User: The target is an archaeal EVE domain-containing protein, and the binder is a nanobody.
Target sequence: MSEDQNYGYILRLSTEDWRDQVYELKKYYSGVMRGWKRETPILLAMKTDAGDSFIGYGVVGKVEHLWELPPEEEAYCRENNWKCALTFKALNRFERPYPIKESLLAEDPRKGSFLHAARLTEDQVDAILDAAEEYQEKTENP
Starting nanobody sequence: DVQLQASGGGSVQAGGSLRLSCVASQNMFSFALIGWYRQVPGSQRERVALIVFETITPAGSVEGRFTISRDNAKNSIYLQMNNLKPEDSAVYYCRALKRKFYWGQGTQVTVSS

Here is the predicted structure of the unmutated complex.
Amino acid sequence: MSEDQNYGYILRLSTEDWRDQVYELKKYYSGVMRGWKRETPILLAMKTDAGDSFIGYGVVGKVEHLWELPPEEEAYCRENNWKCALTFKALNRFERPYPIKESLLAEDPRKGSFLHAARLTEDQVDAILDAAEEYQEKTENP
Amino acid sequence: DVQLQASGGGSVQAGGSLRLSCVASQNMFSFALIGWYRQVPGSQRERVALIVFETITPAGSVEGRFTISRDNAKNSIYLQMNNLKPEDSAVYYCRALKRKFYWGQGTQVTVSS
């Protein structure tokens, strides 16, 4: 059992506007606290035409609590009930959303909102990313 | 809803200047992001210059030639475009973020050689 292993997380996006915000600002504003730290891999998920899907992947470069943000950004977060900002050092978007039901999480009892901020082991993150890349290369697809 | 009205496009010869304006229907301090994008036919819209809260982020391709500014009293942002090149020809759009993204109507910029 690893004692000091890096973990990743799933972070959900409830609307296309919040997805666009992430990719324009390279930031995710989190409404939950999970001991966020630098170098954490994040799988971004949202509901799509193909069902609940992974839409992209990022690596956290900086974590800022509300008191660390400039006043306008802090007010914006408070307005939206967000607790912190995760700035990505790397951020990619999949061209084809990868359905969660086709991933190793297909039978995971955590569904929908229960997957939000769900922790993943390094091996799970790597496996999902490998499968998502393979999913991008298929010519036939849901 | 937010309404954005862009203006100031036109035709100019290479090396010339233009100043675009975008007027917002709401207070500028209410936007997380406001700025300019452009689109050449057959391509995706690309970022030109943004104000993200208080930080200005120009696109590298126009850095040093285009300057974004804002006038909070007039609820307006501007794009001063200097030393224009034919590859700057595009439809320019303003965009704002306040709980959702809004686009303004485009204004055409045409730079002839």
All structures and outcomes here are computed, so any effect on binding would need to be confirmed by experiment. The first candidate carries E54D + F101Y, numbered sequentially along the nanobody. How does it do?

Model: The pair is predicted to be damaging, so the starting design remains the running best. In the start, the nanobody's E54, in CDR2, sits against the target's E72, an uncomfortable pairing of like charges. F101, in CDR3, packs against the target's D17, D20 and Q21, and its backbone hydrogen-bonds to D17. With both mutations in place, the model gives no reliable placement for either residue, so no new contacts can be read. E54D keeps the negative charge, so it probably does nothing to ease the clash with E72. The two mutations came together, and the loss can't be pinned on one of them.

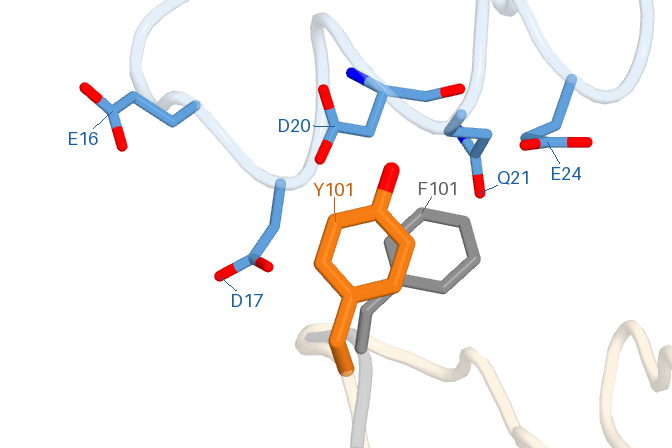
F101Y laid onto the earlier design's pose, with the old side chain in gray, the new one in orange and target residues E16, D17, D20, Q21 and E24 in blue. The close-ups each come from a single predicted structure, whose polar contacts are dashed; a bond that most other predictions lack is treated as absent in the text.

User: Next, L33I on the running best, in CDR1. Does the change of shape matter?

Model: Hardly: L33I is predicted to be tolerated, with no real gain or loss, and the running best stays as it was. L33 only grazes the target's E24 and L25, while I33 settles against L25. Elsewhere, F101 loses its packing on Q21. Leucine and isoleucine are equally greasy and about the same size, which probably explains the small effect.

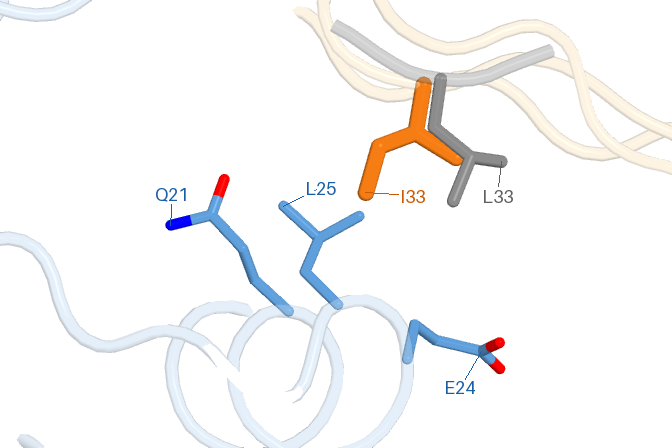
L33I beside target residues Q21, E24 and L25.

User: What about K100G, in CDR3? That removes a whole side chain.

Model: The calculation favors it, and K100G becomes part of the running best. K100 packs against the target's D17; G100 has only slight contact with D17 and W18. On charge alone, a lysine near an aspartate looks like something worth keeping, so the contacts don't explain the gain.

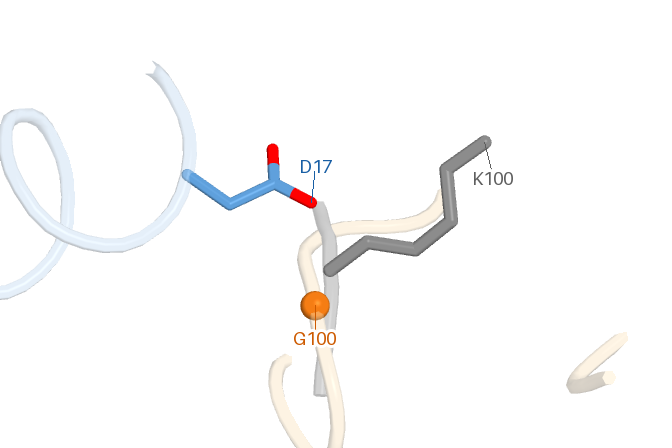
K100G beside target residue D17.

User: Now S30G + K98W together, one in CDR1 and one in CDR3.

Model: The predicted effect is positive, and both mutations are carried forward. Beforehand, S30 hydrogen-bonds to the target's E79, and the backbone of K98 hydrogen-bonds to Y76. Afterward, G30 is only marginally in touch with Y76, and W98 lies loosely near Y76, E79 and N80. Listed contacts are lost rather than gained, so they don't account for the improvement, and nothing here separates the two mutations.

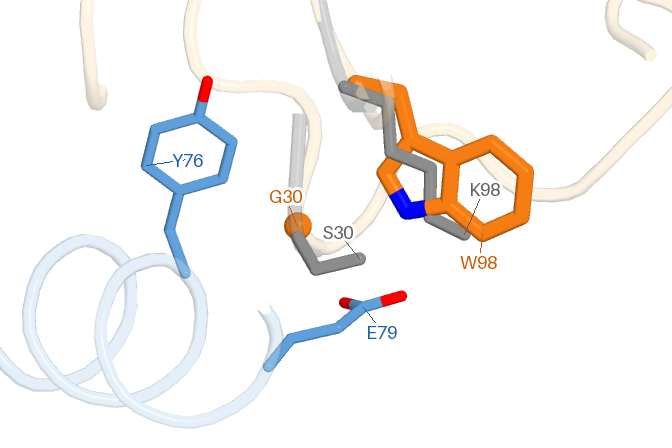
S30G and K98W beside target residues Y76 and E79.

User: V52F, in CDR2, puts a larger greasy side chain on the running best. Is bigger better here?

Model: No, V52F is predicted to be severely damaging, and it is dropped. V52 packs on the target's L25, a neat match of two greasy side chains. For F52 the model finds no dependable position. Phenylalanine is just as water-averse but much bulkier, so the likely problem is room rather than polarity.

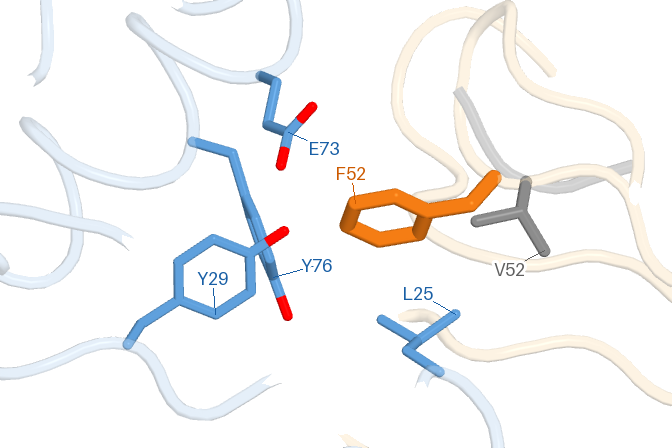
V52F beside target residues L25, Y29, E73 and Y76.

User: Position 100 is now glycine. What does G100D do?

Model: It is strongly disfavored by the calculation, and G100 stays. The glycine lies lightly against the target's D17 and W18, and the aspartate's placement can't be trusted. A negative charge brought up to D17 would probably be repelled.

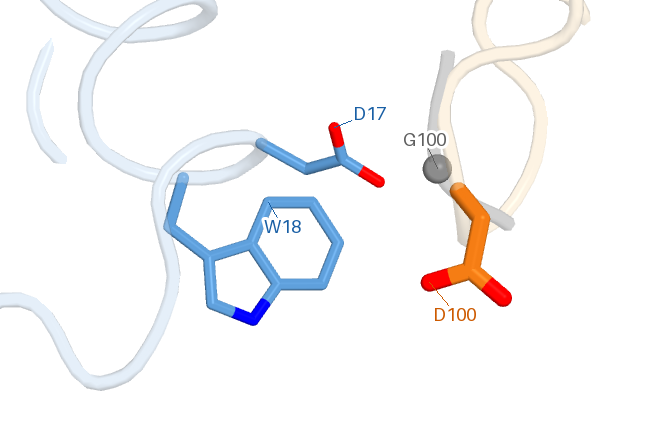
G100D beside target residues D17 and W18.

User: F53K, in CDR2, then. Would a positive charge suit this part of the target?

Model: It is predicted to be very harmful, so F53 is kept. F53 packs on the target's E72, E73 and Y76. Two glutamates might seem to invite a lysine, yet the modelled K53 has no trustworthy pose. The attraction of opposite charges probably can't replace the broad aromatic surface that is lost.

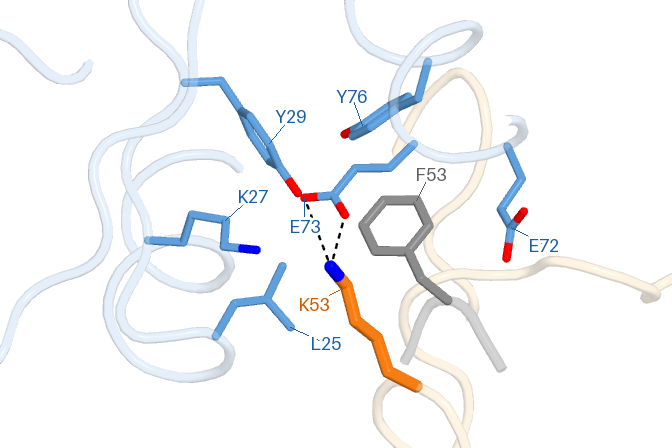
F53K beside target residues L25, K27, Y29, E72, E73 and Y76.

User: Next is F29W, in CDR1, swapping one aromatic for another.

Model: F29W is predicted to be advantageous and joins the running best. F29 makes no lasting contact with the target, whereas W29 packs on P71, E72 and A75. W98 also firms up, now packing on Y76 and E79. Tryptophan is larger than phenylalanine and carries a polar group, which may help it settle on this mixed patch.

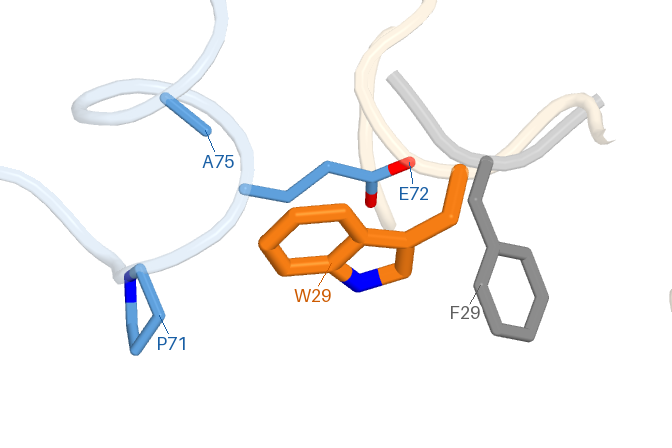
F29W beside target residues P71, E72 and A75.

User: G30D + F101Y comes next. Position 101 gets its tyrosine again, with a different partner.

Model: This candidate is predicted to be far worse, and neither mutation is kept. In the running best, G30's backbone now hydrogen-bonds to the target's E72, while F101 still packs on D17, D20 and Q21 and holds its backbone hydrogen bond to D17. Neither D30 nor Y101 can be placed with confidence. An aspartate near E72 probably adds repulsion, but F101Y has only been tried in pairs, so its own share remains unknown.

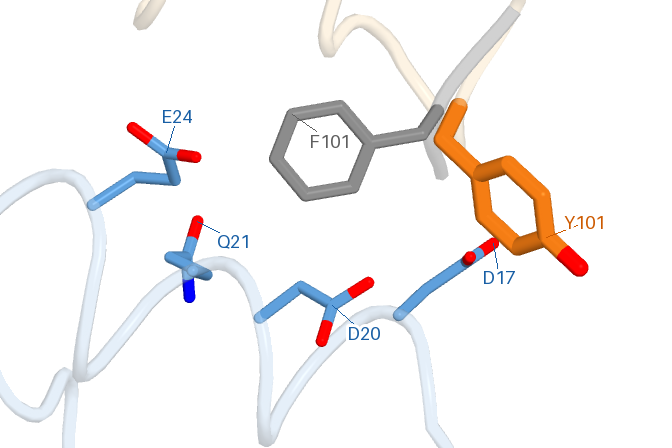
F101Y laid onto the earlier design's pose, beside target residues D17, D20, Q21 and E24.

User: Could position 29 take a different aromatic? The candidate is W29Y.

Model: It could: W29Y is predicted to be harmless, about level with the running best, which keeps its tryptophan. Y29 still packs on the target's E72 and A75 and gives up only P71. Tyrosine, like tryptophan, is an aromatic with a polar group, which probably lets it stand in.

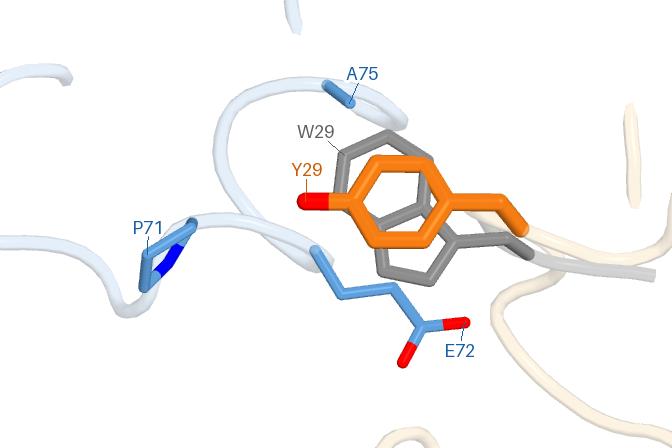
W29Y beside target residues P71, E72 and A75.

User: And W29I, which is greasy but not aromatic?

Model: W29I is predicted to be harmful, and W29 stays. I29 has no stable contact with the target. The neighborhood loosens too: G30's backbone hydrogen bond to E72, the salt bridge from the nanobody's R70 to E72 and W98's packing on Y76 all disappear, while F101 gains packing on E24. Isoleucine is probably too small, and lacks the flat ring, to hold this patch.

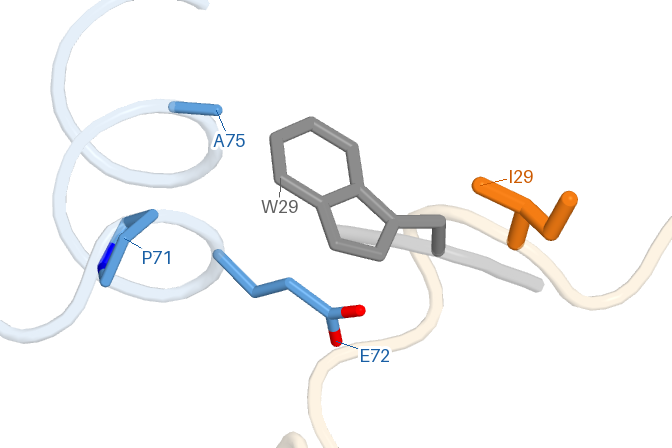
W29I beside target residues P71, E72 and A75.

User: What if W29Y is combined with W98K, which restores the original lysine at 98?

Model: The calculation disfavors the pair, and the running best is unchanged. W98 packs on the target's Y76 and E79, with a backbone hydrogen bond to N80. K98 keeps only a backbone hydrogen bond, to Y76. Y29 is left packing on E72 alone, and L97 loses Y76. Since W29Y was harmless by itself, suspicion falls on W98K, probably because lysine lacks an aromatic surface to lay against Y76.

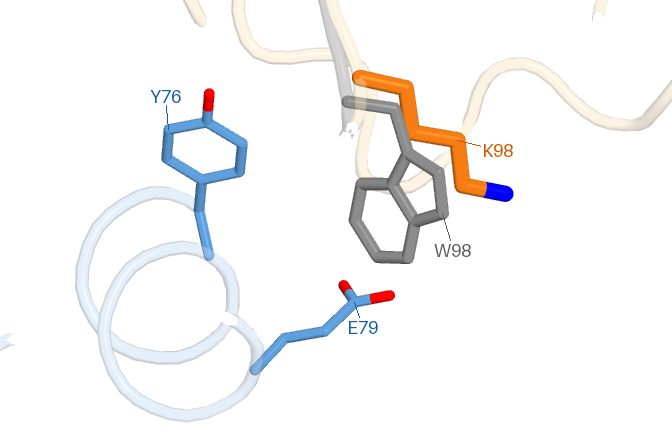
W98K beside target residues Y76 and E79.

User: F101L tests position 101 alone. Is a greasy side chain enough?

Model: It isn't: F101L is predicted to be severely damaging, and F101 is retained. L101 keeps the backbone hydrogen bond to the target's D17 and packs on D17 and D20, but loses Q21. Nearby, L97 lets go of Y76, and W98's backbone hydrogen bond moves from N80 to Y76. Leucine's smaller, non-aromatic side chain probably covers too little here, though such modest contact changes don't fully explain so large a drop.

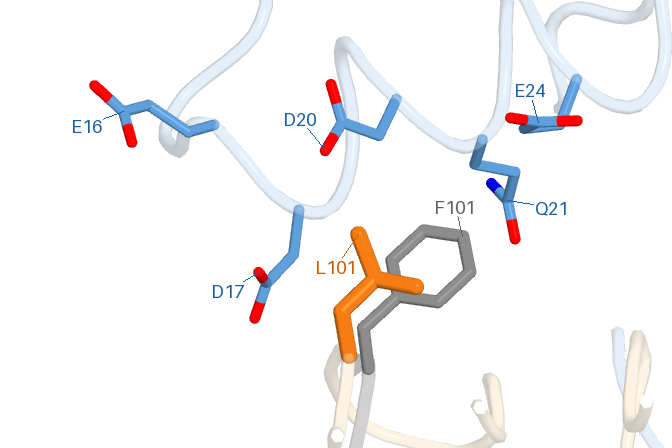
F101L beside target residues E16, D17, D20, Q21 and E24.

User: Now V52I + R99K, two conservative swaps in CDR2 and CDR3.

Model: Together they are predicted to be helpful, and both enter the running best. I52 packs on the target's L25 just as V52 did, and K99 keeps R99's packing and salt bridge with E79. L97 gains contact with L25, and W98's backbone hydrogen bond shifts from N80 to Y76. Isoleucine's slightly greater greasy surface may help against L25, but the two mutations aren't separated.

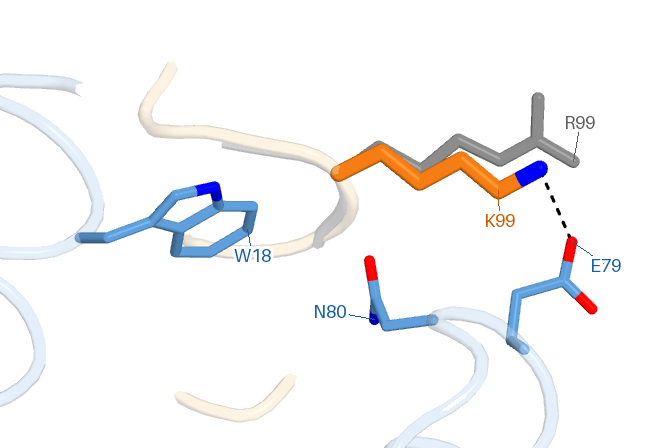
R99K beside target residues W18, E79 and N80.

User: F53V + K99S, on that new running best?

Model: The predicted effect is strongly negative, and both are rejected. F53 packs on the target's E72, E73 and Y76, and K99 forms its salt bridge with E79. Neither V53 nor S99 gets a reliable pose. Serine has no charge to offer E79, and valine is much smaller than phenylalanine, so either could contribute.

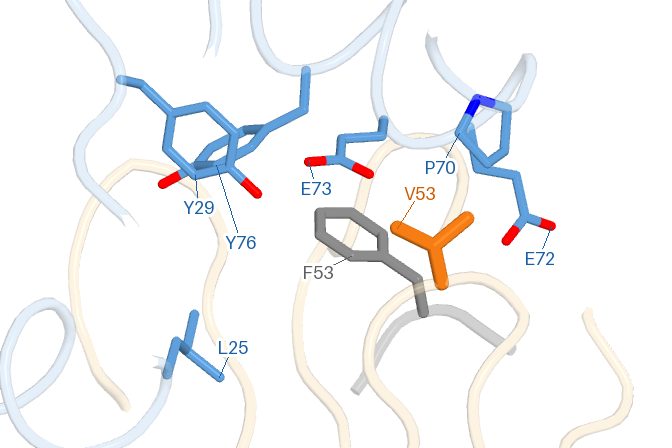
F53V beside target residues L25, Y29, P70, E72, E73 and Y76.

User: Which design comes out best overall?

Model: The one carrying F29W, S30G, V52I, K98W, R99K and K100G, which the calculation favors by a wide margin over the start.
Final nanobody sequence: DVQLQASGGGSVQAGGSLRLSCVASQNMWGFALIGWYRQVPGSQRERVALIIFETITPAGSVEGRFTISRDNAKNSIYLQMNNLKPEDSAVYYCRALWKGFYWGQGTQVTVSS

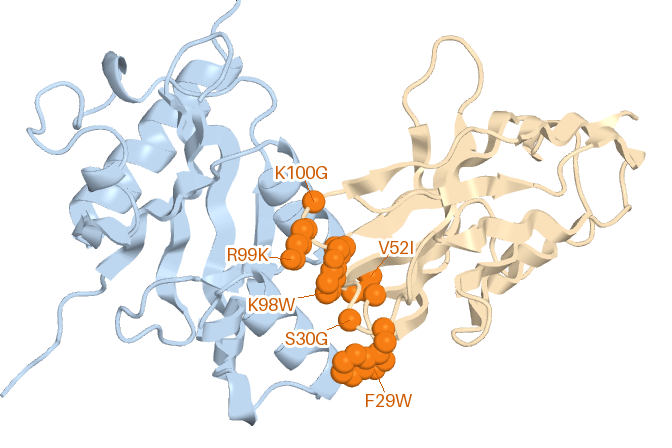
The whole final complex, with the target in pale blue, the nanobody in pale orange and the side chains that differ from the start shown as orange spheres.

User: So what does this target want from a binder?

Model: The predictions favor a greasy and aromatic core ringed by positive charge, set against two acidic helical stretches of the target, D17 to L25 and P71 to N80.

At 53 and 101, they favor phenylalanine. Lysine at 53 and leucine at 101 each fail badly alone; valine at 53 and tyrosine at 101 appear only in losing pairs. At 29, tryptophan or tyrosine serves, while phenylalanine and isoleucine find no steady contact. At 98, tryptophan looks better than lysine, though never tested alone. Position 52 wants a compact greasy side chain to meet L25, valine or isoleucine but not phenylalanine, and 33 accepts leucine or isoleucine.

For charge, lysine or arginine at 99 can pair with E79. R95 pairs with D20 and E24, R47 with E24 and R70 with E72; these three were never varied, so their value is inferred from contacts alone.

Glycine is favored at 100, where aspartate does great harm. Glycine at 30 also sits in the best design, though its own effect is unproven. Above all, the predictions advise against adding negative charge beside D17 or E72. E54 already sits close to E72, and shortening it to aspartate, tried only alongside F101Y, brought no relief.